Q: The target is a Barstar (barnase inhibitor) domain-containing protein from Betaproteobacteria: MRTESPMKNAIHSFKTESTLTLDLKGVRSKKALMEALGTSLKLPKHYGQNWDAFADCVMDADWAKAAGYTVLVLDSAAAQKRFGEDWDTLTDILEEACDWWGERDKAFHVVMA

The starting antibody Fv, numbered sequentially along each chain, is: VH: QVQLQESGPGLVKPSETLSLTCTVSGFIVRLDKWHWVRQAPGKGLEWLGVISGKGVTTYNTPFTSRLTISVDTSKNQFSLKLSSVTAADTAVYYCARFFVMAFDHWGQGTLVTVSS VL: EIVLTQSPDFQSVTPKEKVTITCRASQSVRFGLHWYQQKPDQSPKLLIKHISSLVSGIPSRFSGSGSGTDFTLTINSLEAEDAATYYCQQTKKLPFTFGQGTKLEIK

This is the structural model for those sequences.
Amino acid sequence: MRTESPMKNAIHSFKTESTLTLDLKGVRSKKALMEALGTSLKLPKHYGQNWDAFADCVMDADWAKAAGYTVLVLDSAAAQKRFGEDWDTLTDILEEACDWWGERDKAFHVVMA
Amino acid sequence: QVQLQESGPGLVKPSETLSLTCTVSGFIVRLDKWHWVRQAPGKGLEWLGVISGKGVTTYNTPFTSRLTISVDTSKNQFSLKLSSVTAADTAVYYCARFFVMAFDHWGQGTLVTVSS
Amino acid sequence: EIVLTQSPDFQSVTPKEKVTITCRASQSVRFGLHWYQQKPDQSPKLLIKHISSLVSGIPSRFSGSGSGTDFTLTINSLEAEDAATYYCQQTKKLPFTFGQGTKLEIK
Repeated sequence: MRTESPMKNAIHSFKTESTLTLDLKGVRSKKALMEALGTSLKLPKHYGQNWDAFADCVMDADWAKAAGYTVLVLDSAAAQKRFGEDWDTLTDILEEACDWWGERDKAFHVVMA
Repeated sequence: QVQLQESGPGLVKPSETLSLTCTVSGFIVRLDKWHWVRQAPGKGLEWLGVISGKGVTTYNTPFTSRLTISVDTSKNQFSLKLSSVTAADTAVYYCARFFVMAFDHWGQGTLVTVSS
Repeated sequence: EIVLTQSPDFQSVTPKEKVTITCRASQSVRFGLHWYQQKPDQSPKLLIKHISSLVSGIPSRFSGSGSGTDFTLTINSLEAEDAATYYCQQTKKLPFTFGQGTKLEIK
């Protein structure tokens, strides 16, 4: 479930062991998006560069070795317009990952900027 | 070894409460989402509802007044109760695990007959 | 709720032939479309997840395709053991829903 309420101006602090940055500026094709996911989120070499492989990887204990994660997604508003349904799929998977790790008491935060 | 196993009475009288338990091995019930699906004889699959390991439920609309799904993390089980049953509730009942947006494991199913 | 309509309801097929089963959703289900096989007196078995991803252990003669609202399950060379009922399912939005099923029989 995505939060759409505006936040007040504040300092936000996430005490997570790992911060991953997914910079989508200049990422303009589905192929480039799949590559950016693998590189930016440090997915394993066997990552098959498709949505099924992405979902499996981000909900895999062998990938999530850190005590917690913050994933910073840059250029998100423009990426949403560029990618349409692929953006919706990306955010559906990231939201499921938040729920998945939350049930396992592992911090997993996704920040859209 | 992974297994989901439904258990409970196979015969229930009309107007009474149908009660089933799914015993889970190989997964930790607290950590996943658990579903109930049923199939009337000769018919298709009907989704009934879901419970998370933390006890959060969502029920299919026709069942909201009669269905209760619960979880017992200490026994690694989750359960279904369906009140005020009629012959229309005769079906094979399946428990299932939701993982990465699909049902990857199903119980073997148990037939419940609603009859006088 | 999202209605899934399969076609055909029933098909009798000669071994080694190609079988195509379609599933049409009343609205887009994107990534959340899956196929299950159910043999008589057995529980459903996940065959294909996420439109086209073949589950480990499932024979390569099975494939899935489609996008948006229109999806297809294909069996490229039917074997006798493929006689079963096939269901599509969406998990994009609660309540989760199944197609009405397609029963395949061997001639």

A: Every structure and binding outcome here is a computed prediction, not a measurement.

Q: What do F to Y at heavy position 98 and S to T at light position 28 do?

A: Heavy F98 only grazes target E96, as light S28 does target E85. Computed binding goes up sharply, and this becomes the working design. Heavy Y98 rests against target E96 and hydrogen-bonds to it, while light T28 makes no lasting contact. Light R30 also shifts its salt bridging from target D92 to E85 and D86. The added hydroxyl plausibly helps, though the substitutions come as a pair.

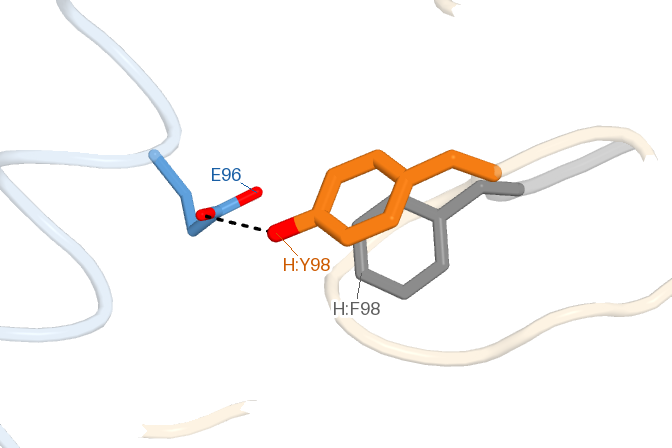
Heavy F to Y at position 98 beside target E96, with the old side chain gray, the new one orange and the target blue. Dashes in these pictures mark polar contacts in a single prediction; only those that persist from model to model count as bonds in the text.

Q: How about R to D at heavy position 30?

A: Heavy R30 hydrogen-bonds to the backbone of target E103 and forms a salt bridge with target D105. The design scores far below the working design. Heavy D30 loses both interactions and merely brushes E103. This acidic patch probably needs a positive partner and repels a carboxylate.

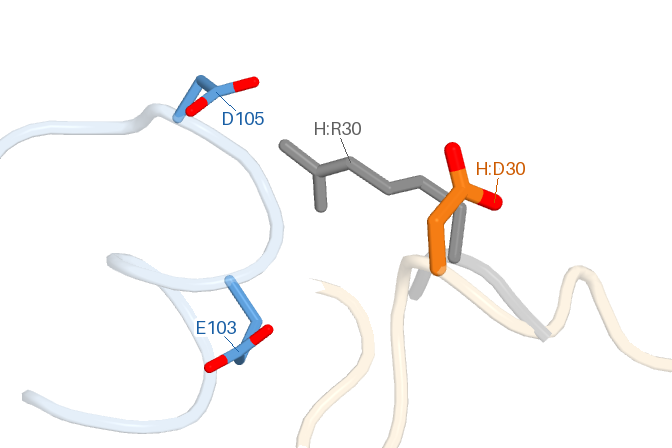
Heavy R to D at position 30, with target E103 and D105.

Q: And L to Q at heavy position 31, G to H at heavy 53 and F to Y at light 31?

A: Heavy L31 lies against target R104 and hydrogen-bonds to it through the backbone. Heavy G53 skims target E103, and light F31 sits on target W51, T89 and I93. The combination ranks far worse. No reliable bound arrangement emerges, so contacts cannot show which substitution is responsible.

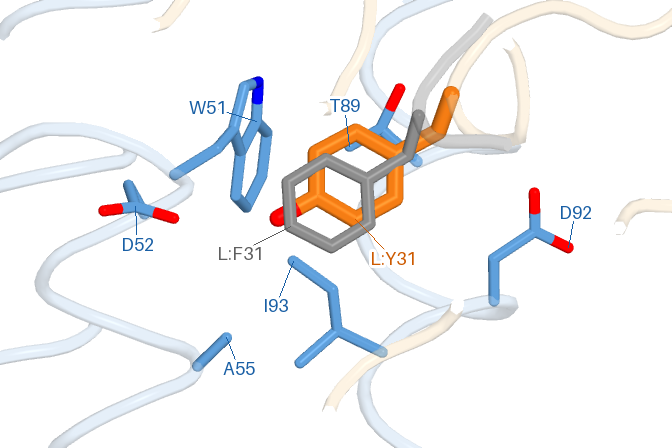
Light F to Y at position 31, near target W51, T89 and I93.

Q: What happens with D to A at heavy position 32?

A: Heavy D32 forms a salt bridge with target R104. Alanine is predicted to weaken binding greatly, and the antibody's placement becomes uncertain. Losing the charge pair may matter, as may having so small a side chain here.

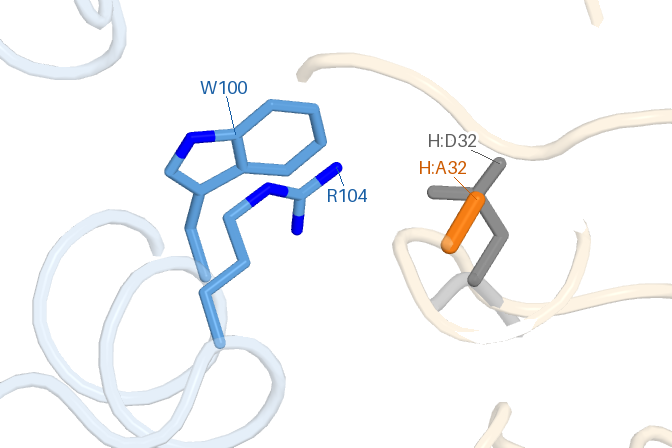
Heavy D to A at position 32, with target W100 and R104.

Q: What about D to Y there, with K to E at heavy position 54 and S to T at light 53?

A: Heavy D32 pairs with target R104. Heavy K54 hydrogen-bonds to the target's G102 backbone, lies against E103 and bridges to D105, while light S53 hydrogen-bonds to target D52. Computed binding goes down steeply. All those polar links disappear, leaving heavy Y32 against target W100 and light T53 against D52. Putting heavy E54 among acidic residues is a likely cause, but it is not isolated.

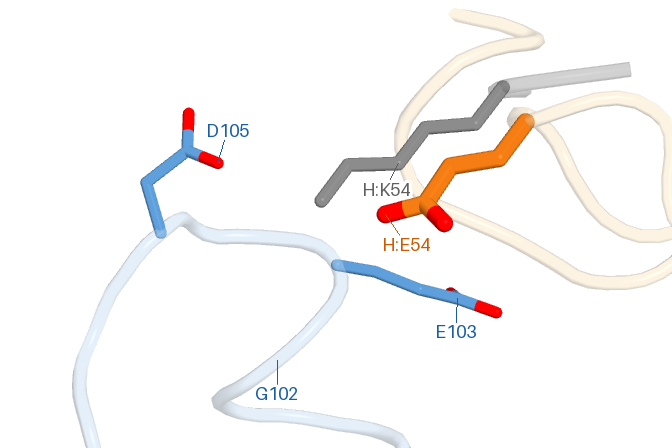
Heavy K to E at position 54, with target G102, E103 and D105.

Q: How does Y to L at heavy position 98 fare?

A: Heavy Y98 meets target E96 through packing and a hydrogen bond. Leucine ranks far worse, so tyrosine stays. Heavy L98 keeps no consistent contact, presumably because it is shorter and has no hydroxyl to offer the carboxylate.

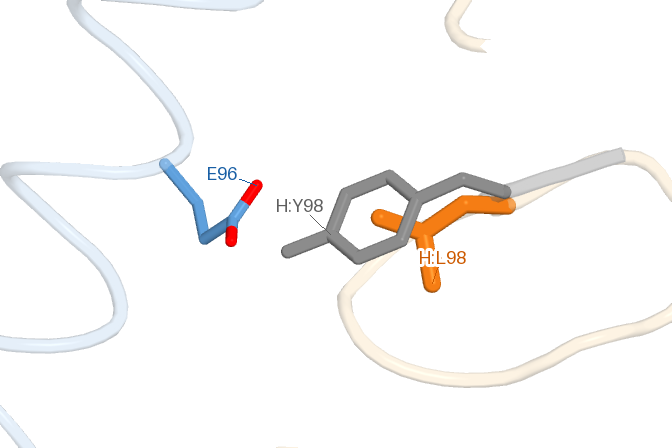
Heavy Y to L at position 98, beside target E96.

Q: Suppose D to Y at heavy position 32 comes with F to D at heavy 99 and T to S at light 28?

A: Beforehand, heavy D32 bridges to target R104, heavy F99 leans on target W100, and light T28 has no regular partner. This set is predicted to improve binding, and all three enter the working design. Heavy D99 hydrogen-bonds to target W100, probably accepting from the indole NH. Heavy Y32 and light S28 make only glancing contact. Light R30 returns to target D92, and light K49 gains a salt bridge with target D56. The new hydrogen bond may contribute, and the bridge to R104 appears dispensable in this setting.

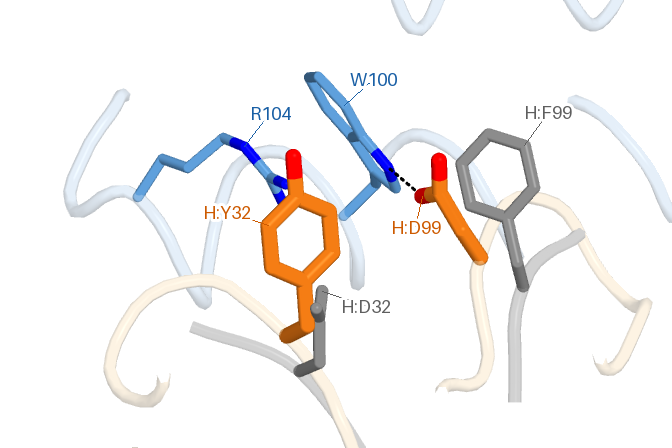
Heavy F to D at position 99 and D to Y at 32, with target W100 and R104.

Q: What of R to N at heavy position 30, Y to Q at heavy 32 and S to G at heavy 52?

A: Heavy R30 holds target E103 and D105, while heavy Y32 and S52 hardly reach the target. This scores far below the working design. Heavy Q32 gains a hydrogen bond to target R104, but heavy N30 loses both of arginine's links. That loss probably dominates, since replacing the arginine alone is also costly.

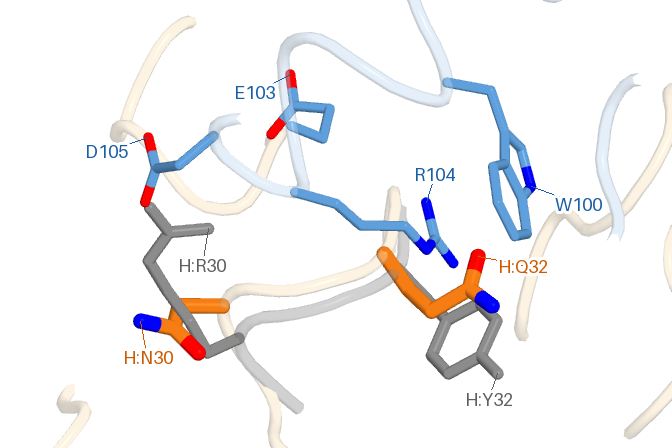
Heavy R to N at position 30 and Y to Q at 32, near target E103, R104 and D105.

Q: And F to I at light position 31?

A: Light F31 covers target W51, D52, A55, T89 and I93. Isoleucine is predicted to strengthen binding and joins the working design. It keeps W51, T89 and I93, while light H50 now settles against target D52. A compact, branched side chain may fit this largely nonpolar patch better and leave room for the histidine.

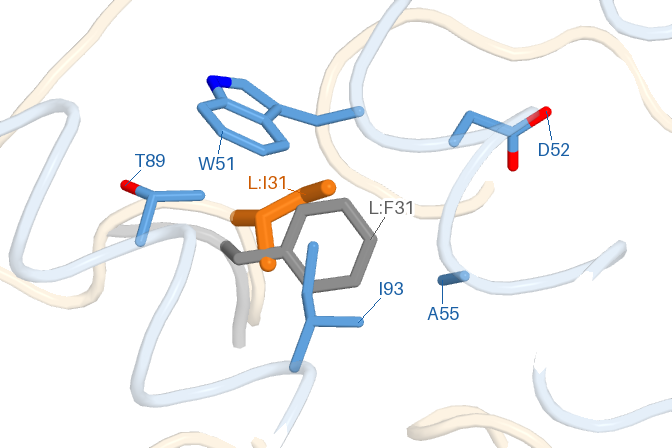
Light F to I at position 31, with target W51, D52, A55, T89 and I93.

Q: What follows from K to P at heavy position 54 and S to T at light 28?

A: Heavy K54 engages target G102, E103 and D105, and light S28 brushes target E85. The pair ranks far worse. Light T28 gains a hydrogen bond to E85, but heavy P54 has no lasting contact. The missing positive charge is the likelier cause, and proline may also distort the loop.

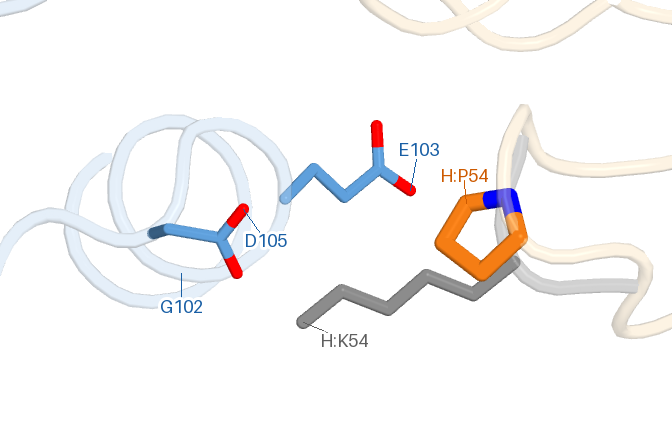
Heavy K to P at position 54, with target G102, E103 and D105.

Q: How about R to Y at heavy position 30, S to K at heavy 52 and Y to K at heavy 98?

A: Heavy R30 links to target E103 and D105, heavy S52 grazes E103, and heavy Y98 hydrogen-bonds to target E96. Computed binding goes down a long way, with no dependable model of the complex. Removing two side chains that each matter individually could account for it.

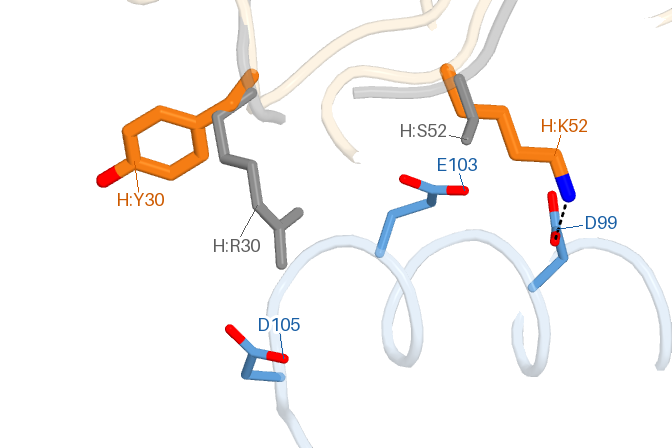
Heavy R to Y at position 30 and S to K at 52, with target D99, E103 and D105.

Q: What does K to L at heavy position 33 do?

A: Heavy K33 forms a salt bridge with target D99 and lies along target E103. This single substitution is predicted to impair binding severely. The antibody can no longer be placed with confidence, which suggests that a hydrocarbon side chain cannot replace lysine's charge among these acids.

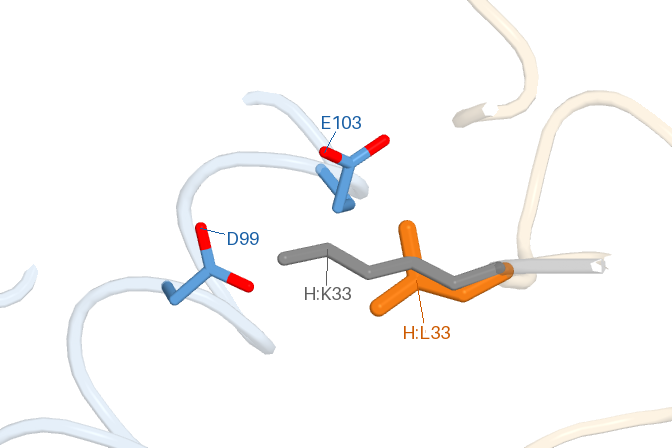
Heavy K to L at position 33, laid onto the working design's pose, with target D99 and E103.

Q: And K to H there, with I to M at light position 31?

A: Heavy K33 pairs with target D99, and light I31 nestles against target W51, T89 and I93. The design ranks far worse, and its binding geometry is unresolved. Histidine is shorter than lysine and mostly neutral, so it probably cannot keep the salt bridge. Methionine's own effect cannot be separated.

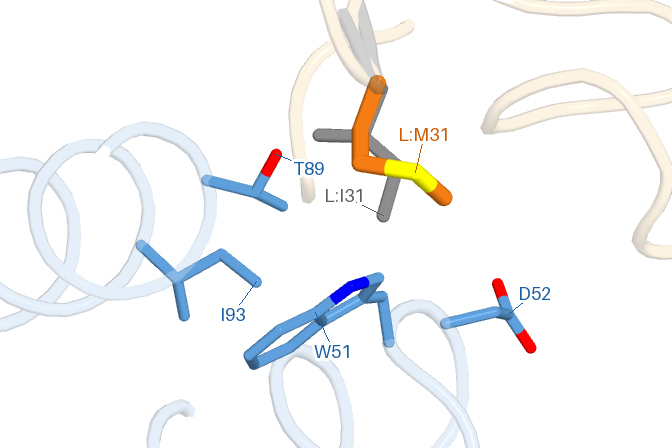
Light I to M at position 31, laid onto the working design's pose, near target W51, T89 and I93.

Q: What about Y to E at heavy position 32 with I to F at light 31?

A: Heavy Y32 just reaches target R104, and light I31 occupies the patch around target W51. The result scores far below the working design. Heavy E32 makes a salt bridge with R104, and light F31 spreads onto target D52 and A55, so the added contacts do not explain the drop. Phenylalanine's earlier ranking below isoleucine may account for part of it.

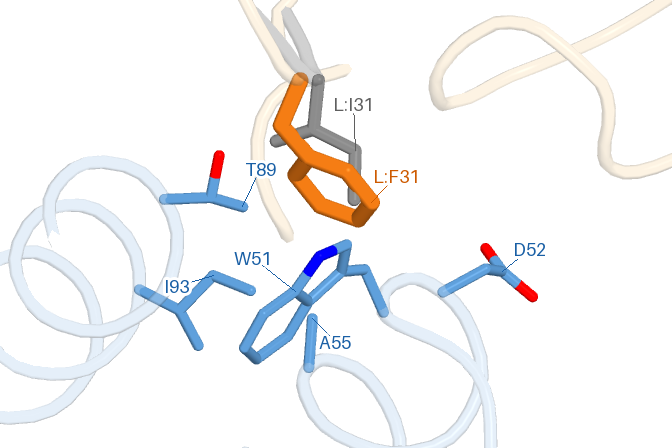
Light I to F at position 31, with target W51, D52, A55, T89 and I93.

Q: In the light chain, what do S to R at position 28, I to P at 31 and S to T at 53 give?

A: Light S28 skims target E85, light I31 sits on target W51, T89 and I93, and light S53 hydrogen-bonds to target D52. Together the substitutions are predicted to weaken binding greatly. No trustworthy pose results. Proline might reshape the loop, but the cause remains open.

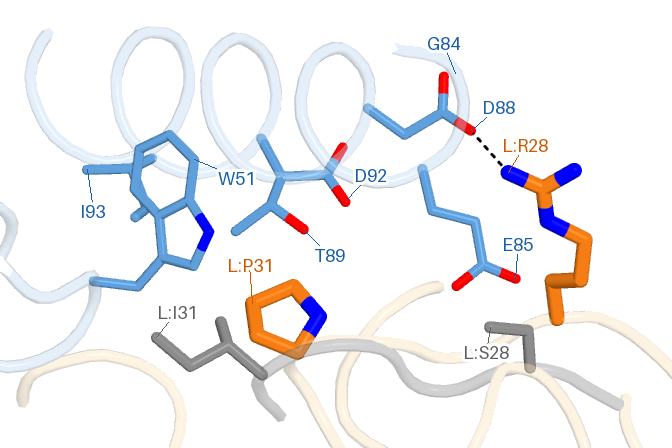
Light I to P at position 31 and S to R at 28, near target W51, E85, T89 and I93.

Q: How do Y to W at heavy position 98 and V to P at heavy 100 fare?

A: Heavy Y98 hydrogen-bonds to target E96, and heavy V100 rests on target A55 and M59. Computed binding goes down sharply. Heavy W98 retains the E96 contacts, while heavy P100 lies on target D56 and M59. Neighbouring heavy D99 loses its hydrogen bond to target W100, perhaps because proline or the larger ring shifts the loop.

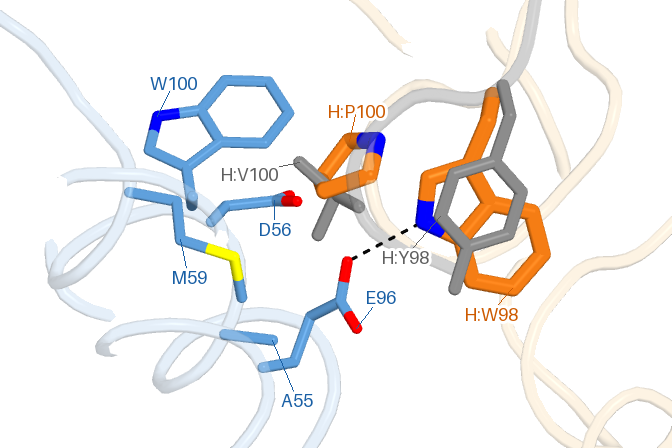
Heavy V to P at position 100 and Y to W at 98, near target A55, D56, M59, E96 and W100.

Q: What about A to R at heavy position 102, I to F at light 31 and S to T at light 53?

A: Heavy A102 has no regular target partner, light I31 meets the patch around target W51, and light S53 hydrogen-bonds to target D52. The design ranks about level, so the working design stands. Heavy R102 makes no stable contact either, light F31 again covers more surface, and light T53 touches D52 without the hydrogen bond. Heavy M101 gains contact with target I93, which might offset losses elsewhere.

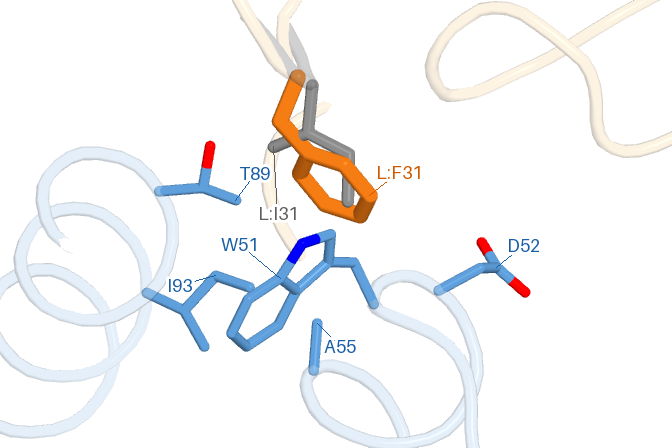
Light I to F at position 31, among target W51, D52, A55, T89 and I93.

Q: And M to Y at heavy position 101, K to R at light 49 and H to V at light 50?

A: Heavy M101 lies against target E96, light K49 bridges to target D52 and D56, and light H50 hydrogen-bonds to D52. This ranks far worse and yields no credible bound arrangement. Valine's side chain cannot hydrogen-bond and the two larger residues may crowd the interface, but none is tested alone.

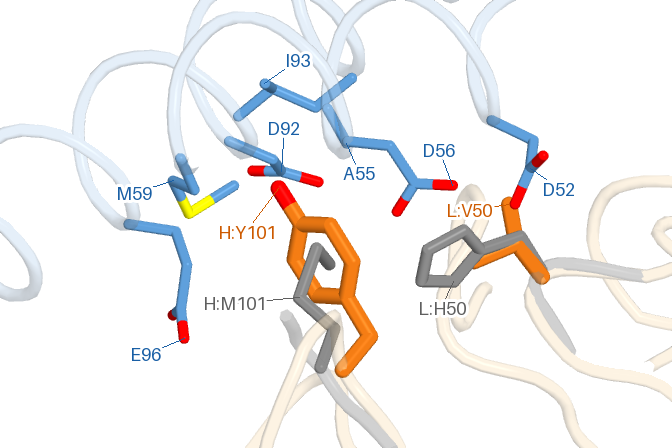
Heavy M to Y at position 101 and light H to V at 50, laid onto the working design's pose, near target D52, D56 and E96.

Q: Which design ranks best overall?

A: It carries D to Y at heavy position 32, F to Y at heavy 98, F to D at heavy 99 and F to I at light 31. It scores far above the start, with a confidently predicted interface: VH: QVQLQESGPGLVKPSETLSLTCTVSGFIVRLYKWHWVRQAPGKGLEWLGVISGKGVTTYNTPFTSRLTISVDTSKNQFSLKLSSVTAADTAVYYCARYDVMAFDHWGQGTLVTVSS VL: EIVLTQSPDFQSVTPKEKVTITCRASQSVRIGLHWYQQKPDQSPKLLIKHISSLVSGIPSRFSGSGSGTDFTLTINSLEAEDAATYYCQQTKKLPFTFGQGTKLEIK

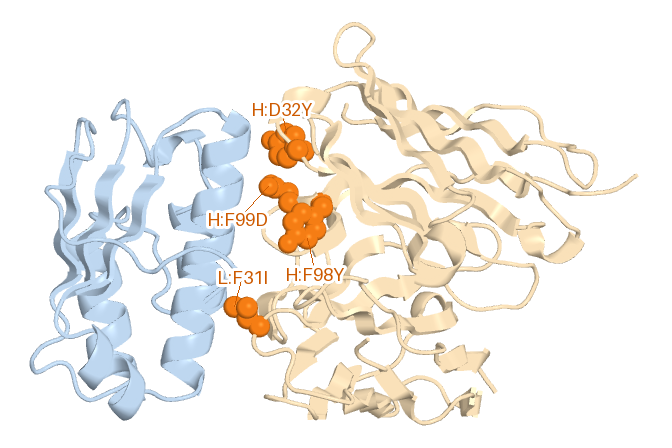
The final complex, with the target pale blue, the binder pale orange and side chains that differ from the start as orange spheres.

Q: What does this target want from a binder?

A: The predictions favor positive side chains facing its acidic surface: heavy R30 and K54 by target E103 and D105, and heavy K33 at target D99. Light R30 at target D92 and light K49 at target D52 and D56 follow that pattern, though neither is varied alone.

They also favor hydrogen-bonding partners, with heavy Y98 at target E96, heavy D99 at target W100 and, less certainly, light H50 and S53 at target D52. Modest nonpolar side chains supply the packing: light I31 on target W51, T89 and I93, and heavy V100 on target A55 and M59.

They disfavor neutral or acidic replacements at heavy 30, 33 and 54, leucine at heavy 98 and alanine at heavy 32. Prolines in the contact loops also fare poorly, though always alongside other substitutions. An extra salt bridge or broader contact does not by itself ensure better computed binding.